# An antibody Fv against a DUF1330 protein

The target is a DUF1330 domain-containing protein from Hyphomicrobiales, possibly just one domain of it. The site combines an alanine-rich helical surface with a neighboring strand.

Target sequence: MPALVIAEVRPRAAEKLGEYSAAAASTIAAFGGEFVHRGKFVEALSGSTTGHGLGIIRFPDLQAAKDWFMSPEYQAIAPLREEAADMSFRLYEVAG

Starting Fv: VH: QVQLQESGPGLVKPSETLSLTCTVSGFTETVYYDHWVRQAPGKGLEWLGVITSGGRTNYNTPFTSRLTISVDTSKNQFSLKLSSVTAADTAVYYCARVDLFNNFHWGQGTLVTVSS VL: EIVLTQSPDFQSVTPKEKVTITCRASQSIFDFLHWYQQKPDQSPKLLIKHASTLLSGIPSRFSGSGSGTDFTLTINSLEAEDAATYYCQQVQKLPFTFGQGTKLEIK

All the structures and binding outcomes here come from a model, and none is measured. Binder residues carry H: or L: for the heavy or light chain, target residues have no prefix, and numbering is sequential along each chain.

The heavy chain meets the helical surface around A30, D67, E73 and I77, while the light chain covers A22, A25, A29 and the strand from E34 to R38. Each candidate is built on and compared with the baseline, the best design so far.

## The helical surface and the strand beside it

The first candidate combines H:T52->Y, H:S53->G, H:R56->S and H:L100->H. H:T52 hydrogen-bonds to E73, which H:S53 grazes. H:R56 lies against F31 and forms a salt bridge with D67, and H:L100 rests on I77. When you put these mutations into the binder, predicted affinity falls. The model finds no reliable placement, so new contacts are unknown. Losing the bonds to E73 and D67 may matter, but no single mutation can be blamed.

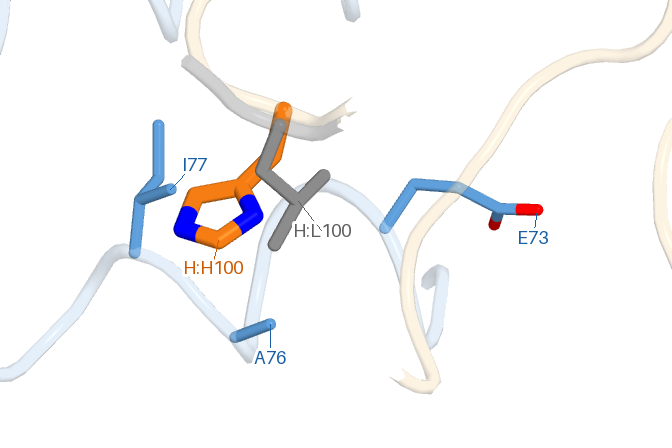
H:L100->H overlaid on the baseline pose near E73, A76 and I77, with the old side chain gray, the new one orange and target residues blue. Throughout, dashed lines are the polar contacts of just the one model drawn; the description keeps to bonds found in a majority of the models.

L:F32->Y adds a hydroxyl to a CDR-L1 ring that sits against A25, F35 and R38. The mutation is predicted to disfavor binding. No dependable pose emerges; perhaps the hydroxyl is hard to accommodate among these neighbors.

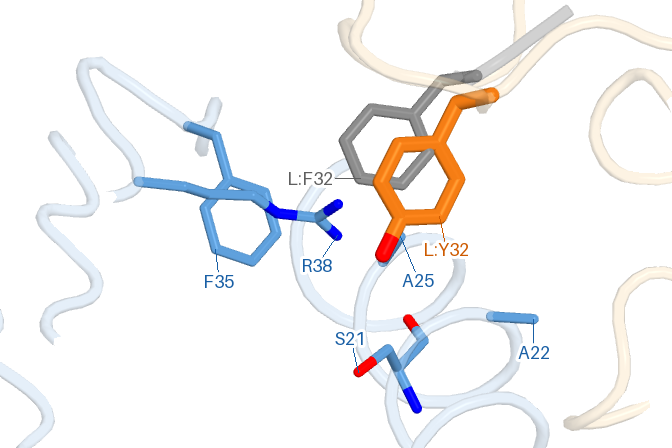
L:F32->Y overlaid near A25, F35 and R38.

H:N58->M replaces a CDR-H2 amide that hydrogen-bonds to the backbone of A30. Carrying it, the modelled complex appears less stable than the baseline. Its geometry is uncertain, but a methionine side chain cannot supply that bond, a likely cost.

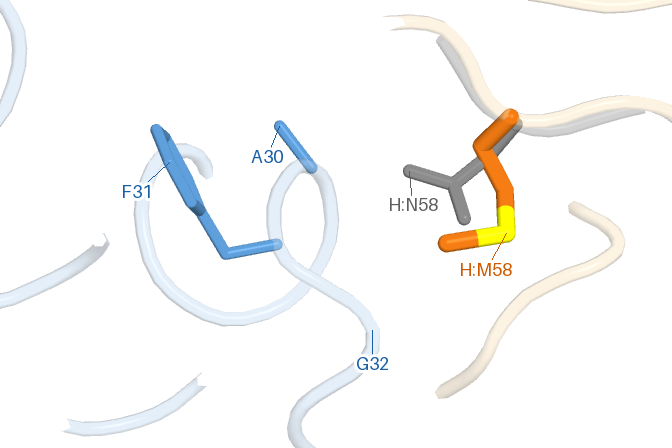
H:N58->M overlaid near A30, F31 and G32.

H:L100->M exchanges the branched CDR-H3 side chain on I77 for a flexible, unbranched one. Computationally, this candidate binds less favorably than the baseline. Its contacts are unresolved, though the result suggests that hydrophobicity alone is insufficient here.

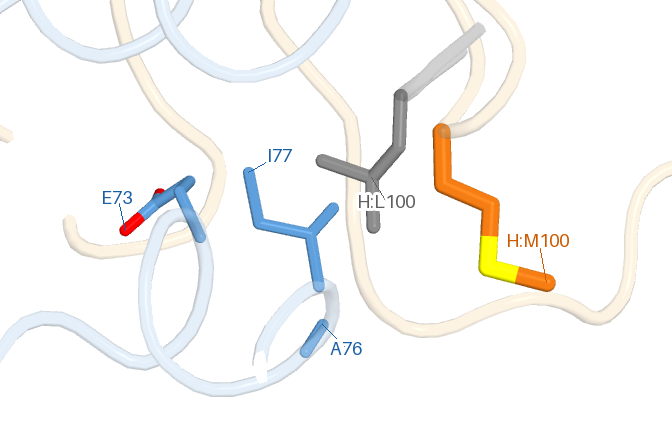
H:L100->M overlaid near A76 and I77.

H:L100->W offers the same I77 contact a large indole. Predicted engagement of the target wanes. The Fv has no settled pose, and the ring may simply be too bulky for the space leucine fills.

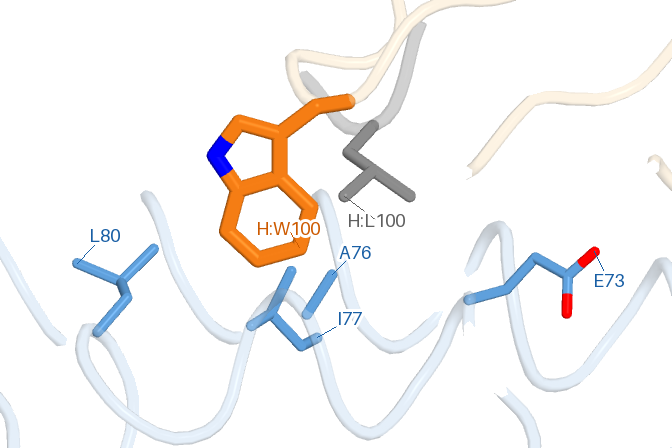
H:L100->W overlaid near A76, I77 and L80.

L:Q92->R changes a CDR-L3 glutamine that leans on E34 and hydrogen-bonds to the backbone of F35. With arginine in place, computed affinity drops. No trustworthy structure shows whether it reaches E34, and any charge attraction presumably fails to repay the loss of the amide's fit against the strand.

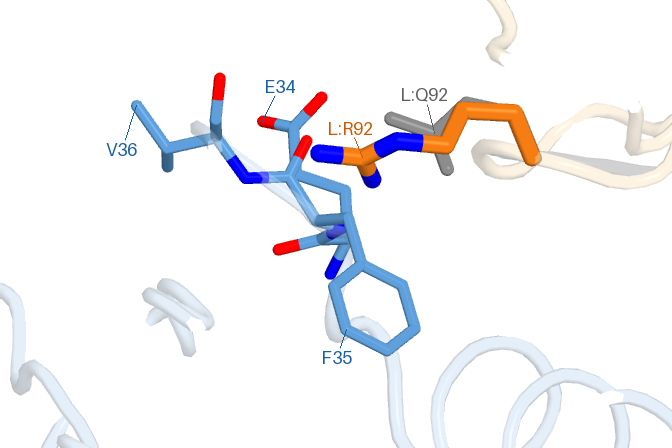
L:Q92->R overlaid near E34, F35 and V36.

## Ring contacts and the patch at I77

The next candidate carries H:Y33->R, H:R56->Q, L:F30->L and L:F96->Y. H:Y33 touches T27, A30 and E73, and H:R56 engages F31 and D67. L:F30 lies along F35 through R38, while L:F96 meets A29. Together the mutations disfavor binding in the model. The pose is undetermined, but removing two rings and a salt bridge could plausibly account for it.

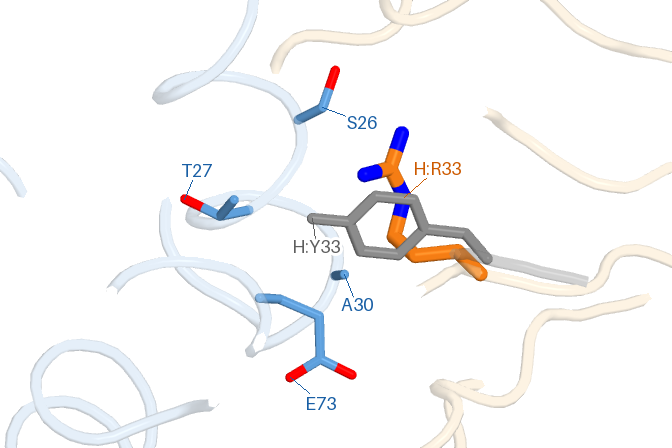
H:Y33->R overlaid near T27, A30 and E73.

H:L100->R puts a charge where leucine contacts I77. The predicted complex looks less stable than the baseline, with no clear arrangement. Since methionine and tungsten also lose, this spot seems to prefer leucine's compact, branched, nonpolar shape.

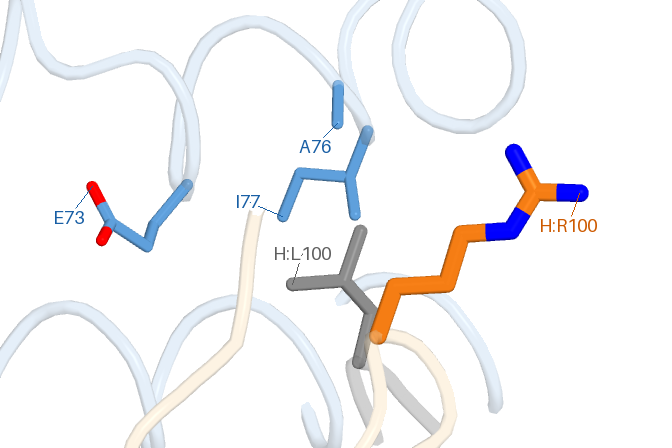
H:L100->R overlaid near E73, A76 and I77.

L:F96->M removes the CDR-L3 ring that meets A29. By computation, this candidate binds comparably to the baseline, and it is not carried forward. Methionine makes no persistent target contact, and H:Y33 loses touch with T27, so those contacts apparently contribute little in this setting.

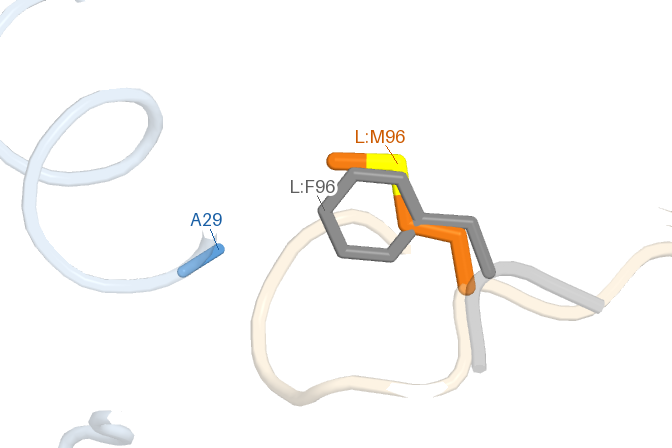
L:F96->M beside A29.

H:Y33->L, H:G54->R, L:F32->L and L:Q92->L come together. H:Y33 covers T27, A30 and E73, and the H:G54 backbone bonds to E73. L:F32 contacts A25, F35 and R38, and L:Q92 holds E34 and the F35 backbone. Modelled engagement weakens. Without a reliable pose the causes cannot be separated, though leucine offers neither a ring's flat face nor an amide's hydrogen bonds.

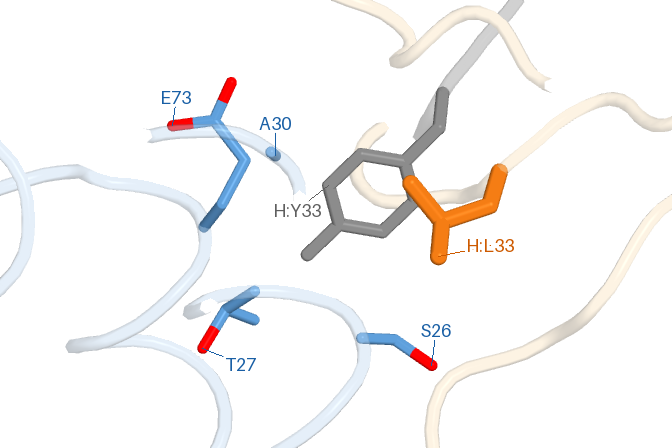
H:Y33->L beside S26, T27, A30 and E73.

## Around E73 and across to the light chain

H:S53->K places a positive charge at a CDR-H2 position that only brushes E73. When you introduce it, expected affinity declines. The contacts offer no explanation, as the placement is uncertain, but a nearby carboxylate evidently does not guarantee a gain from lysine.

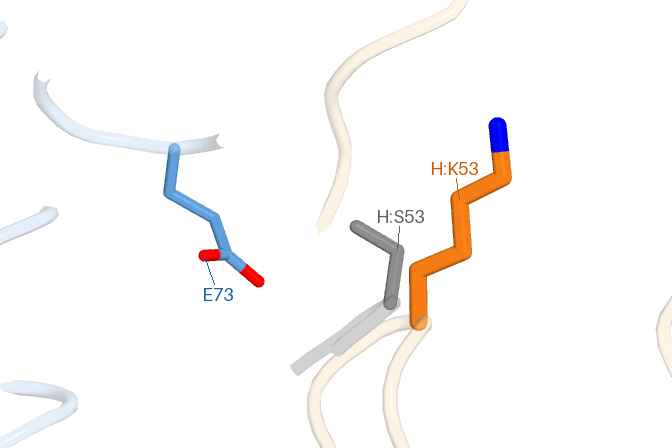
H:S53->K beside E73.

Another candidate joins H:R56->A, L:F30->V, L:H50->Y and L:L94->F. The original residues contact, respectively, F31 and D67, the strand from F35 to R38, A22, and A29. This set is predicted to work against binding, and yields no credible pose. It may both strip away useful contacts and crowd the alanine surface with larger rings.

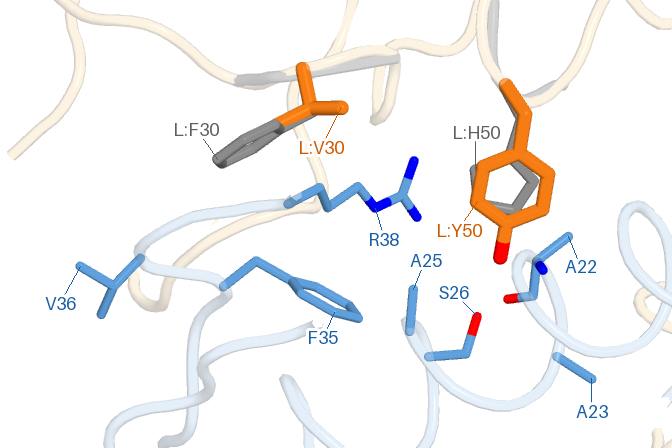
L:F30->V and L:H50->Y overlaid near A22, F35, V36 and R38.

H:G54->R, H:R56->T, L:F32->E and L:K93->H redistribute charge. H:G54 bonds to E73 through its backbone, H:R56 and L:K93 pair with D67 and E34, and L:F32 touches A25, F35 and R38. With these mutations, the computed complex appears less stable than the baseline. New contacts cannot be assigned; giving up both salt-bridging side chains and a ring is a plausible cause.

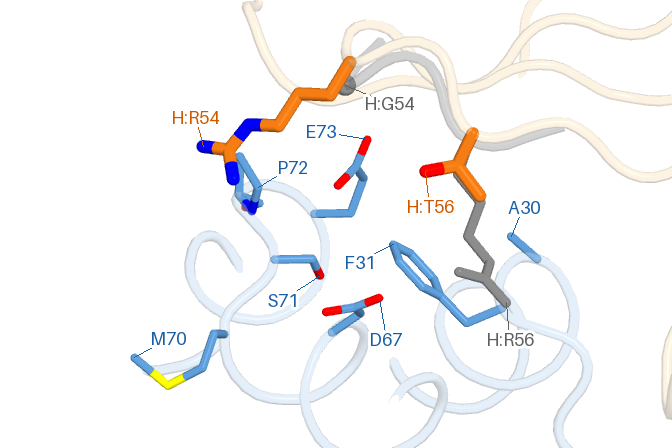
H:R56->T and H:G54->R overlaid near F31, D67 and E73.

H:V31->N makes a CDR-H1 residue polar where it rests against P72 and E73. In the calculation, the candidate binds less well than the baseline. Its pose is unclear, but the proline ring probably prefers a nonpolar neighbor.

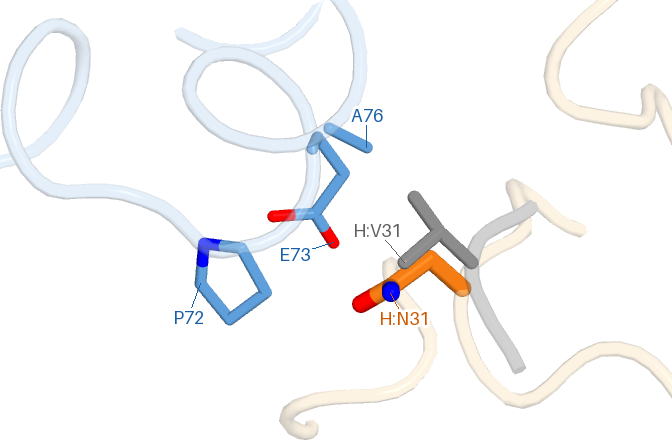
H:V31->N overlaid near P72, E73 and A76.

## The helix from A22 to A30

H:F104->W, L:F32->Y, L:Q92->N and L:F96->Y are all conservative exchanges. H:F104 has no persistent target contact, L:F32 meets A25, F35 and R38, L:Q92 engages E34 and the F35 backbone, and L:F96 touches A29. Predicted engagement intensifies, and all four mutations enter the baseline.

L:Y32 keeps A25 and F35 and now hydrogen-bonds to R38. L:N92 only skims A29 and G33 through F35, L:Y96 stays on A29, and H:W104 still makes no lasting contact. Meanwhile H:Y33 loses T27 and A30, and H:G54 loses its bond to E73. Because L:F32->Y loses on its own, the gain seems to need at least one of its companions. The shorter L:N92 might make room for the tyrosine, but no candidate isolates that effect.

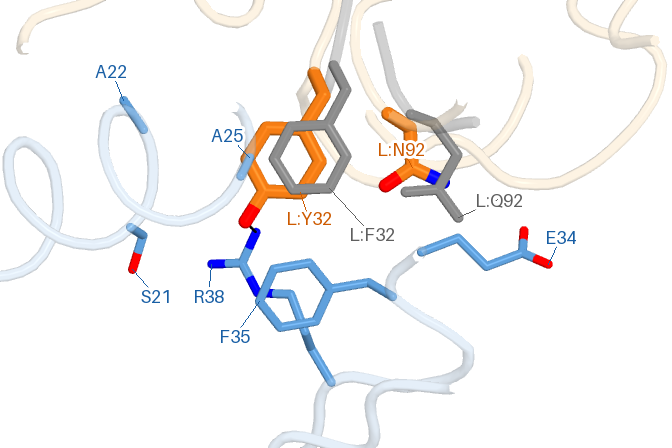
L:F32->Y and L:Q92->N beside A25, E34, F35 and R38.

H:N102->E alters a CDR-H3 asparagine that, in this baseline, hydrogen-bonds to S26 and the backbone of A22. When you put glutamate there, predicted affinity falls sharply, and the mutation is dropped. No convincing pose remains. Glutamate is longer and its side chain cannot donate a hydrogen bond, so it probably leaves an unsatisfied charge against the helix.

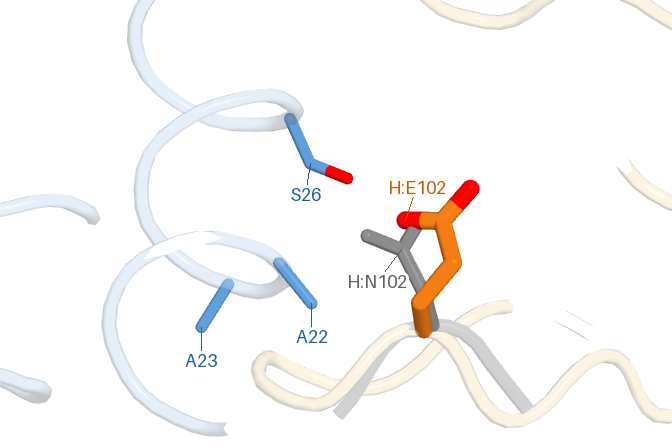
H:N102->E overlaid near A22, A23 and S26.

H:Y33->F removes the hydroxyl from the CDR-H1 ring, which now touches S26 and E73. The mutation strongly favors binding in the model and joins the baseline.

H:F33 keeps those contacts and recovers T27 and A30. H:G54 regains its backbone bond to E73, and H:S53 bonds to E73 through both backbone and side chain, although H:R56 gives up a bond to the A30 backbone. The likely reading is that the hydroxyl keeps the ring from seating on this largely nonpolar patch, and that without it CDR-H2 can also close around E73.

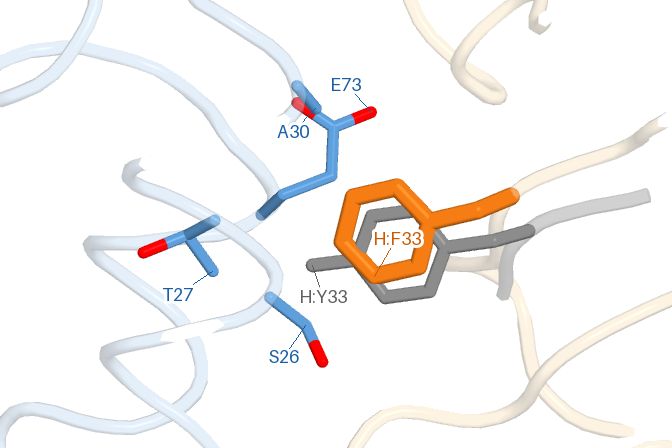
H:Y33->F beside S26, T27, A30 and E73.

## The whole interface

The best design carries H:Y33->F, H:F104->W, L:F32->Y, L:Q92->N and L:F96->Y. It is predicted to bind far better than the start, with a confidently modelled interface.

Final Fv: VH: QVQLQESGPGLVKPSETLSLTCTVSGFTETVYFDHWVRQAPGKGLEWLGVITSGGRTNYNTPFTSRLTISVDTSKNQFSLKLSSVTAADTAVYYCARVDLFNNWHWGQGTLVTVSS VL: EIVLTQSPDFQSVTPKEKVTITCRASQSIFDYLHWYQQKPDQSPKLLIKHASTLLSGIPSRFSGSGSGTDFTLTINSLEAEDAATYYCQQVNKLPYTFGQGTKLEIK

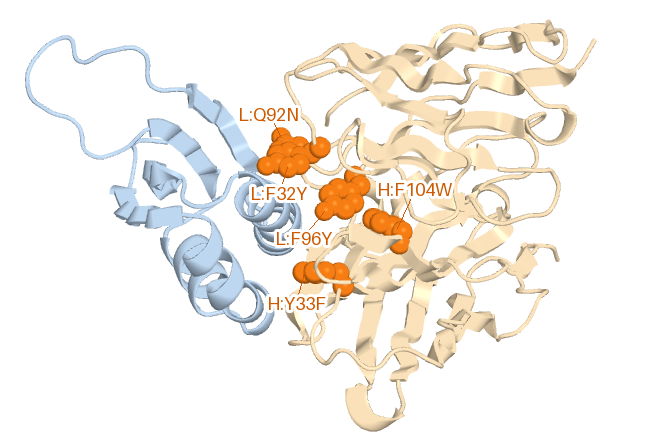
The final complex, with the target pale blue, the binder pale orange and side chains that differ from the start as orange spheres.

On the helices, the predictions favor closely fitted nonpolar side chains: phenylalanine at H:33 over T27 and A30, leucine at H:100 on I77, and valine at H:31 against P72. They also favor neutral amides at H:58 and H:102 for bonding to the target's backbone and S26. The best model holds E73 with the small residues H:T52, H:S53 and H:G54, and keeps salt bridges from H:R56 to D67 and L:K93 to E34, though neither bridge is tested alone.

Along the strand, the favored design has aromatic rings at L:30 and L:32, with tyrosine at L:32 succeeding only in the set that includes H:W104, L:N92 and L:Y96. L:96 appears comparatively tolerant. The predictions argue against adding bulk at H:100, giving up the heavy chain's hydrogen-bonding amides, or introducing long charged side chains merely because an opposite charge lies nearby.